# A nanobody interface with a DUF6271 family protein

The target is a DUF6271 family protein from *Vibrio lentus*.

Target sequence: MRNVCLSLPTNRECKEAIKLLAYEAEYANRKFDINIKLLILDTSPKLVAQDNQSVLQSLKNDLSIEIIYLNEKEQDKLISDIIKNSGVEKPEKATYLMSPKGVSYGACTNRAFLISSAMGCDILLRAGFHFE

Starting nanobody, numbered sequentially: QVQLVESGGGLVQAGGSLRLSCAASGRTFSFYSMGWFRQAPGKERDIVAAISAILGDIYYADSVKGRFTISRDNAKNTVYLQMNSLKPEDTAVYYCNADTIFPDFNDMKGSWGQGTQVTVSS

Computed backbone of the complex, before any changes:
Amino acid sequence: MRNVCLSLPTNRECKEAIKLLAYEAEYANRKFDINIKLLILDTSPKLVAQDNQSVLQSLKNDLSIEIIYLNEKEQDKLISDIIKNSGVEKPEKATYLMSPKGVSYGACTNRAFLISSAMGCDILLRAGFHFE
Amino acid sequence: QVQLVESGGGLVQAGGSLRLSCAASGRTFSFYSMGWFRQAPGKERDIVAAISAILGDIYYADSVKGRFTISRDNAKNTVYLQMNSLKPEDTAVYYCNADTIFPDFNDMKGSWGQGTQVTVSS
């Protein structure tokens, strides 16, 4: 069975997008018997991120899919840990290049790849992009 | 969903110690906030301790602070509860909980284990 990660990177309020993606992923999981996980990578300011995350509590009882939400601090820590354990020659530089310090769209994509791989996913789909 | 199996419960005299373990399945363990809850007969299930997934923030109920220690080992997919200075009022079934949606230590929902009995005799 293929393990699919559907990712939503955001730096702004997106509660309705989260709901839409969660229900669509749940439908696809049930209809096509695909193991889908939803990964939300939120770099919004703290209060906006808390608000975005709050919608997931309301969805818990409706959904069987696995949903992972990471705020910016959690993303930074996780990426640093992955790189540190990888044995790469220049881990500090690799960590910086993967950082979502607000300006790098390439870093956001690379972080989604690393995190989805750590989740055990074979396929990464990004909202607004299809990518295998 | 993650599958959880608790172990390490038993009968112990007041003042004694026990170490509970909760083994988890799957590759996503490191993304789960983990908690220990307990339920005495006729009572609701109450939080005992929790540890967040990525950042490792820790919460303890006031009734166990200083006596219990929660820890996790992501390499072994296991969370632990070291229980020291046990009291008869600690007698309960102890449950392991895992949740990826909300690292809210006061309202952890998600996957639950089957529980392990801890009995502290006076």

All structures and binding outcomes here are computational estimates, and none has been measured.

## CDR3 and CDR2 against the target's helices

The first variant combines D99W and P103K in the binder's CDR3. D99 forms a salt bridge with target K60, while P103 has no stable contact. Once both are introduced, the nanobody is predicted to be a much weaker binder, with no reliable pose. Removing an acid and adding a base may disfavor the approach to K60.

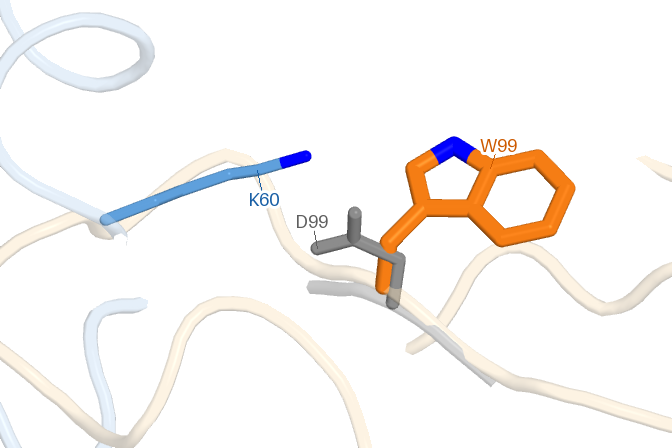
Binder D99W, overlaid on the earlier pose beside target K60, with the old side chain gray, the new one orange and target residues blue. Here and below, any dashes link polar atoms that lie close in one sampled model; only those that persist from model to model count as bonds in the text.

The next variant pairs L55I in CDR2 with P103S. L55 rests against target K73, E74 and K77. Predicted binding improves, and this becomes the baseline. I55 keeps the same partners, and S103 grazes target Q53 and Q57. Binder T28 also reaches target I68, and the F102 backbone hydrogen-bonds to target Q53. Releasing the proline may let CDR3 settle, although the isoleucine could contribute too.

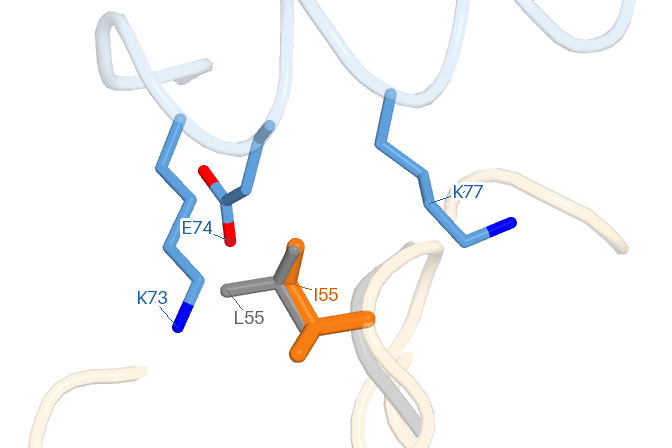
Binder L55I beside target K73, E74 and K77.

D99Y, I101N, S103Y and K109Y all alter CDR3. Binder D99 pairs with target K60, I101 lies against L56, Q57, K60 and I67, and S103 and K109 make only glancing contacts. The variant's modelled affinity is far below the baseline's. The pose shifts, leaving N101 against target Q53 and Y109 against E66, while Y99 and Y103 find no lasting partner. Binder T100 loses its hydrogen bond to target I67, and T28 leaves I68 and M119. Losing both a salt bridge and a hydrophobic anchor plausibly dislodges the loop.

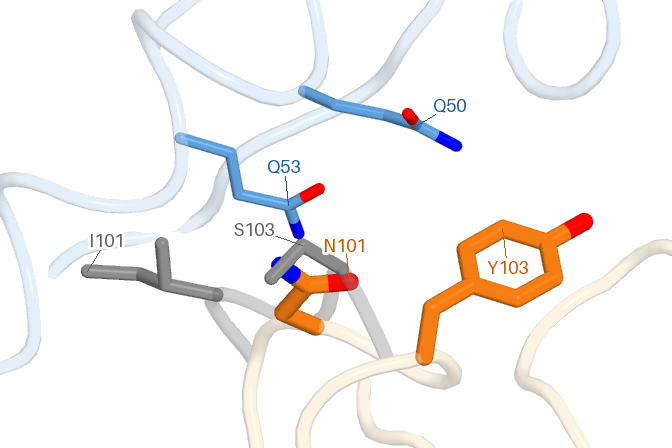
Binder I101N and S103Y near target Q50 and Q53, with the old binder overlaid on the new pose.

## The hydrophobic patch and the strand beside it

F31I in CDR1 accompanies I54Y in CDR2. F31 occupies a hydrophobic patch of target I68, L70, L78, I115, A118 and M119, and I54 meets target E74, K77 and L78. Following these mutations, the complex shows severely impaired predicted binding and no dependable pose. Isoleucine may underfill the patch, while tyrosine may crowd the neighboring helix.

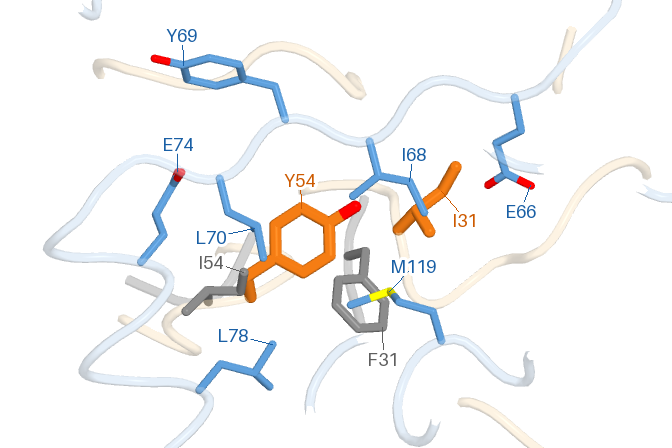
Binder I54Y and F31I with target E66, I68, Y69, L70, E74, L78 and M119.

T100D and I101P change the middle of CDR3. T100 hydrogen-bonds to the backbone of target I67 and touches I68, while I101 adds a backbone hydrogen bond with target Q57 to its packing. Modelling suggests much poorer binding, and no clear pose emerges. Aspartate would bring charge against the strand, and proline restricts the backbone and removes its NH, so either could disturb the fit.

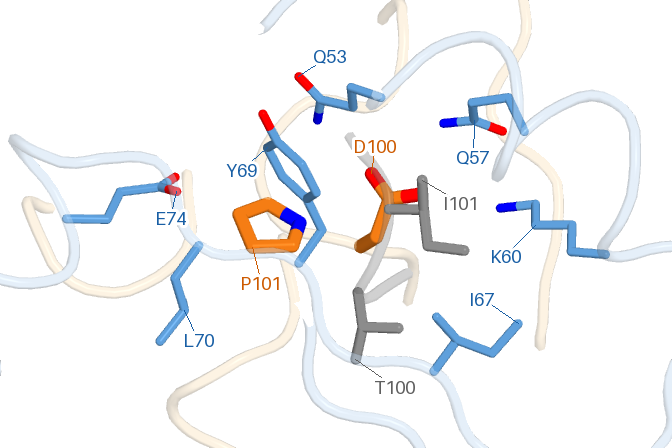
Binder I101P and T100D, overlaid on the earlier pose, with target Q53, Q57, K60, I67, Y69, L70 and E74.

F31Y adds a hydroxyl to the ring in the hydrophobic patch, and I101L moves the branch point of the side chain beside target L56 and I67. Checked in silico, the pair looks like a major downgrade. Y31 retains target I68, L78 and M119 but loses L70, I115 and A118, and binder T28 loses I68 and M119. L101 keeps most of its contacts. The patch may tolerate a polar group poorly, though leucine could share the blame.

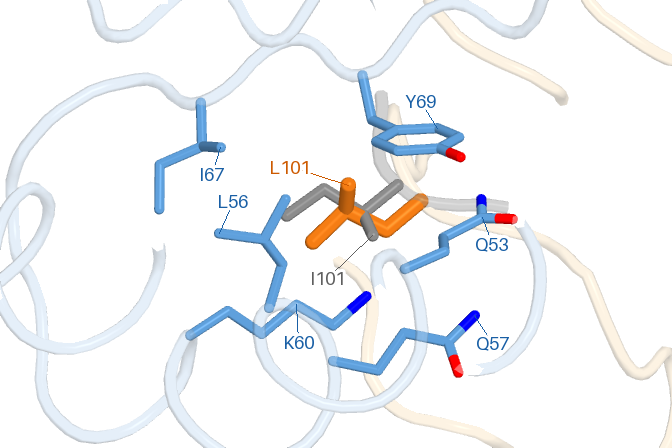
Binder I101L with target Q53, L56, Q57, K60, I67 and Y69.

T100S removes a methyl group beside target I67 and I68, and K109Q neutralizes a residue that just brushes target K60. With both in place, the nanobody is predicted to bind more tightly, and it becomes the baseline. S100 preserves the threonine's contacts and adds a backbone-to-backbone hydrogen bond with target Y69. Q109 lies against target Q57 and forms a backbone hydrogen bond with K60. Serine may allow a closer approach to the strand, and glutamine may relieve repulsion between lysines.

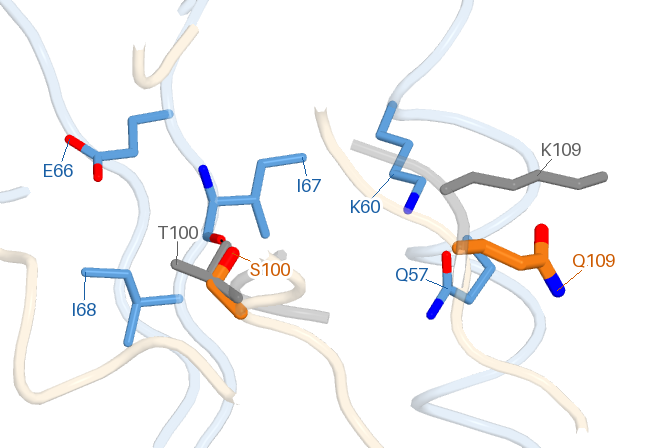
Binder T100S and K109Q with target Q57, K60, E66, I67 and I68.

## The CDR1 and CDR2 contacts

R27Y replaces a binder residue that skims target A118, M119 and G120, and I55Y replaces the one against target K73, E74 and K77. Computed binding deteriorates sharply, and the pose becomes uncertain. The rings may be too bulky here, but no contacts are available to confirm this.

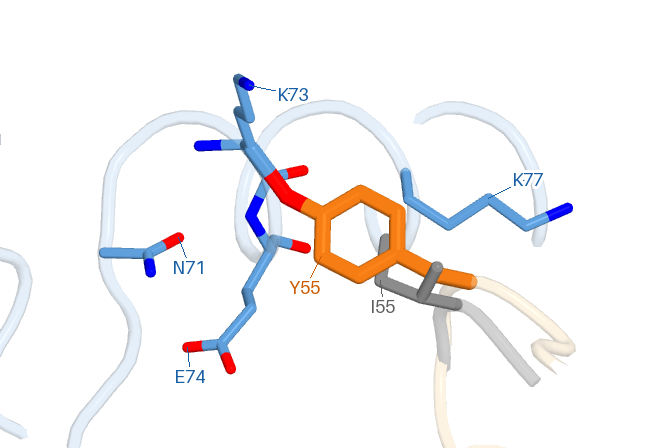
Binder I55Y with target N71, K73, E74 and K77.

F31V shrinks the side chain in the target's hydrophobic patch, while I55L restores the original residue against its K73–K77 stretch. Expected affinity is much lower than the baseline's, with no trustworthy pose. Since L55 is compatible with the starting complex, the likelier cause is valine, which cannot span the surface that phenylalanine covers.

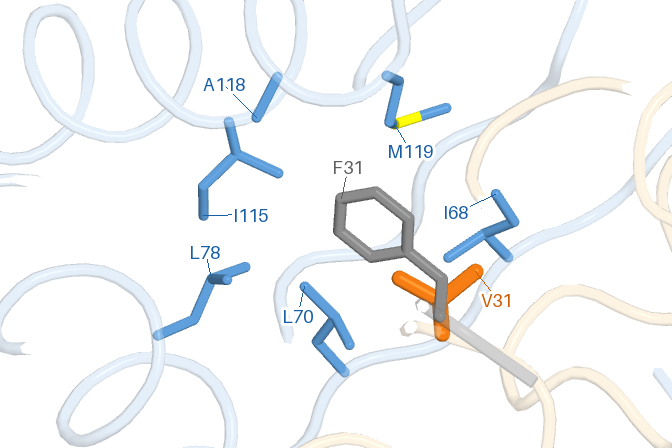
Binder F31V, overlaid on the earlier pose, with target I68, L70, L78, I115, A118 and M119.

R27G, T28V, Y32L and I55P come together. Binder T28 and Y32 both hydrogen-bond to target E66, and T28 also contacts K37, I68 and M119. R27 skirts the patch, and I55 rests on the K73–K77 stretch. The resulting complex shows greatly impaired binding in the model and has no settled pose. Removing both hydroxyls that serve E66 is a plausible cause, though glycine and proline may also reshape the loops.

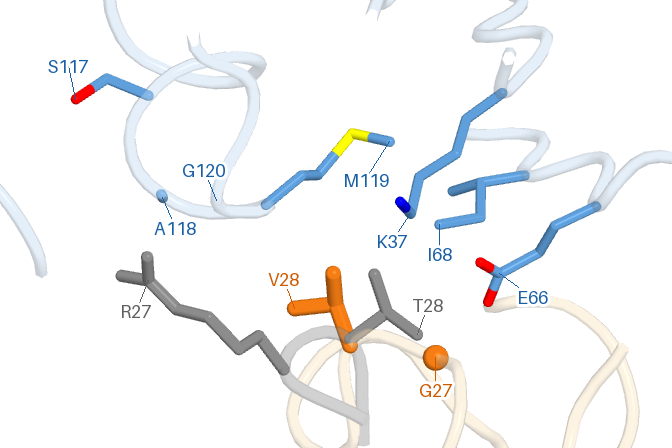
Binder T28V and R27G, overlaid on the earlier pose, with target K37, E66, I68, S117, A118, M119 and G120.

## CDR3 and its neighboring loops

S100T is combined with I101L. Binder S100 runs along target I67–Y69, and I101 now touches target Q53, L56, Q57, I67 and Y69. The calculation suggests poorer binding. T100 lacks the backbone bond to Y69, and L101 trades Q53 and Y69 for K60. The bond's disappearance as threonine returns supports the idea that serine fits this strand better, although the leucine's effect is not separated.

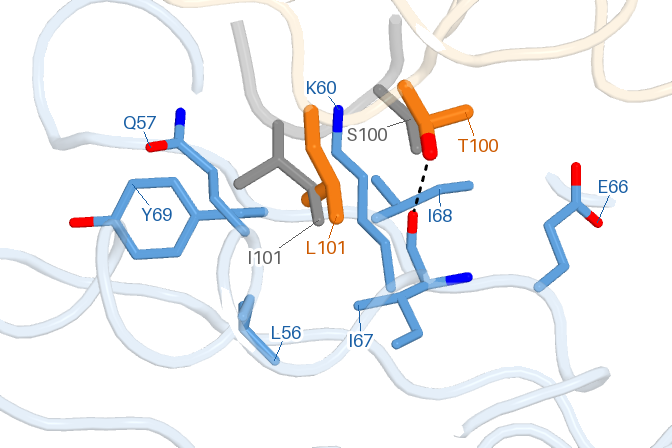
Binder I101L and S100T with target L56, Q57, K60, E66, I67, I68 and Y69.

S103I and G110K enlarge two CDR3 residues that lightly touch target Q53 and K60, respectively. In silico, this looks like a steep downgrade, without a credible pose. Such faint contacts explain little, but a lysine near K60 could be repelled, and the loop may need glycine's flexibility.

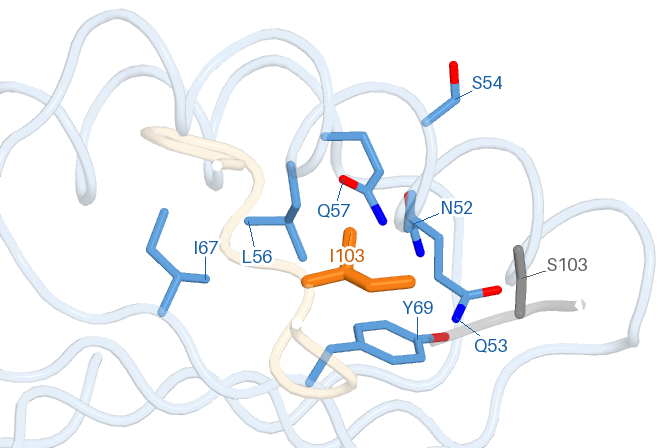
Binder S103I, overlaid on the earlier pose, with target N52, Q53, S54, L56, Q57, I67 and Y69.

T28S, F31L, D99N and F102I span two loops. Binder T28 bonds to target E66, F31 fills the patch, D99 now only grazes target Q57 and K60, and the F102 backbone bonds to target Q53. Once these are introduced, the binder is predicted to be far weaker, and its pose is unresolved. Loss of the ring at position 31 is again a suspect, though only one of four.

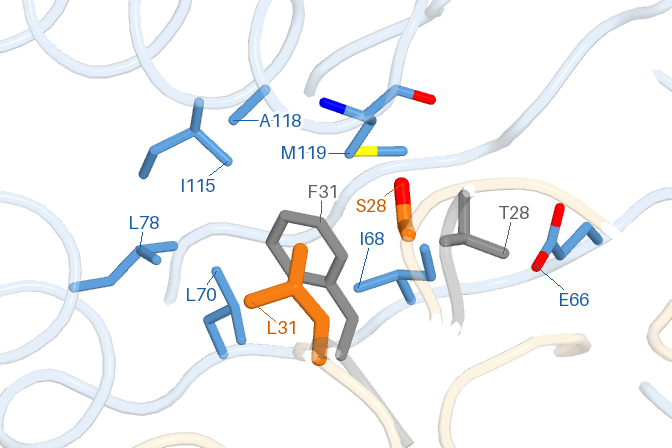
Binder F31L and T28S, overlaid on the earlier pose, with target E66, I68, L70, L78, I115, A118 and M119.

I55R puts a charge where isoleucine meets target K73, E74 and K77, and I101L alters the anchor near target L56 and I67. Predicted binding deteriorates greatly, and no pose is convincing. Other L101 variants retain a pose, which points toward arginine, perhaps repelled by the two lysines.

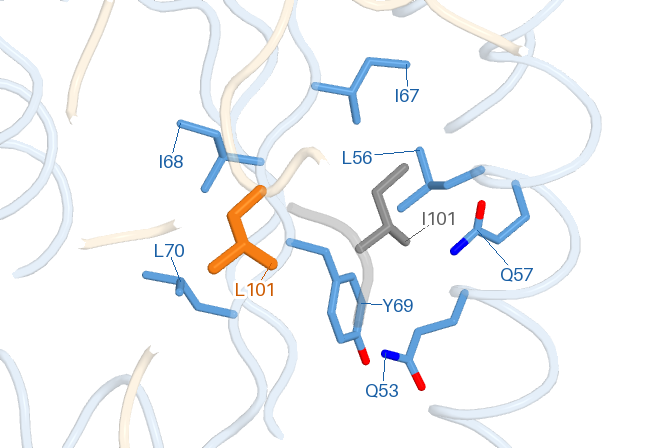
Binder I101L, overlaid on the earlier pose, with target Q53, L56, Q57, I67, I68, Y69 and L70.

S30R, A53G, F102G and D104T touch all three binder loops. S30 and D104 have no persistent contacts, A53 grazes target E74, and F102 bonds to target Q53 through its backbone. The variant's predicted affinity is higher than the baseline's, and all four mutations are kept. R30 lightly touches target L78, D81, I82 and A118, G102 brushes Q53, and G53 and T104 have no steady partners. The backbone bond of binder I101 moves from target Q57 to Q53. Glycine may ease that adjustment, and arginine may benefit from acidic D81, but these small contact changes do not establish a cause.

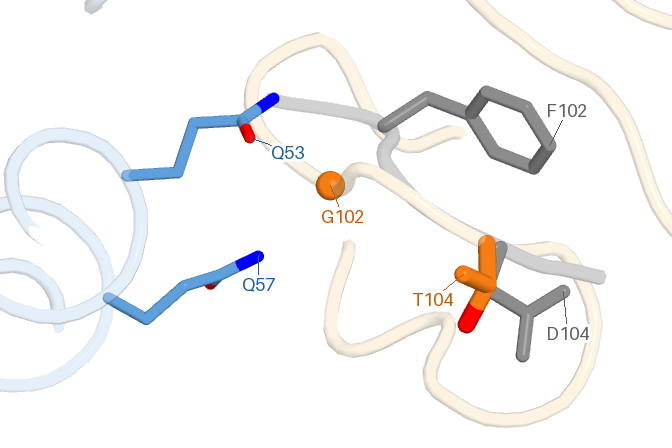
Binder F102G and D104T near target Q53 and Q57.

## The assembled interface

The best design carries S30R, A53G, L55I, T100S, F102G, P103S, D104T and K109Q. It is predicted to bind far better than the starting nanobody, with a confidently modelled interface.

Final sequence: QVQLVESGGGLVQAGGSLRLSCAASGRTFRFYSMGWFRQAPGKERDIVAAISGIIGDIYYADSVKGRFTISRDNAKNTVYLQMNSLKPEDTAVYYCNADSIGSTFNDMQGSWGQGTQVTVSS

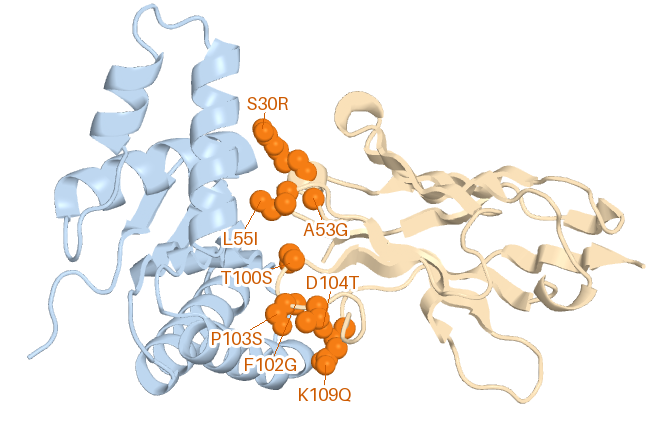
The final complex, with the target pale blue, the binder pale orange and side chains that differ from the start as orange spheres.

## What the target favors

Because every variant combines mutations, preferences at single positions are inferences. The predictions favor binder F31 in the target's hydrophobic patch, flanked by the hydroxyls of T28 and Y32 on target E66. Isoleucines at binder positions 54 and 55 suit the helix from target K73 to L78. In CDR3, the models favor a small S100 along the target's I67–Y69 strand, I101 against target L56 and I67, and a neutral, polar Q109 beside target Q57 and K60. Small residues at binder positions 102 and 103 are accommodated.

The predictions discourage aliphatic or hydroxylated replacements for binder F31, tyrosine at 54 or 55, proline at 55 or 101, and even the conservative I101L. They also argue against adding positive charge near the target's K60, K73 and K77.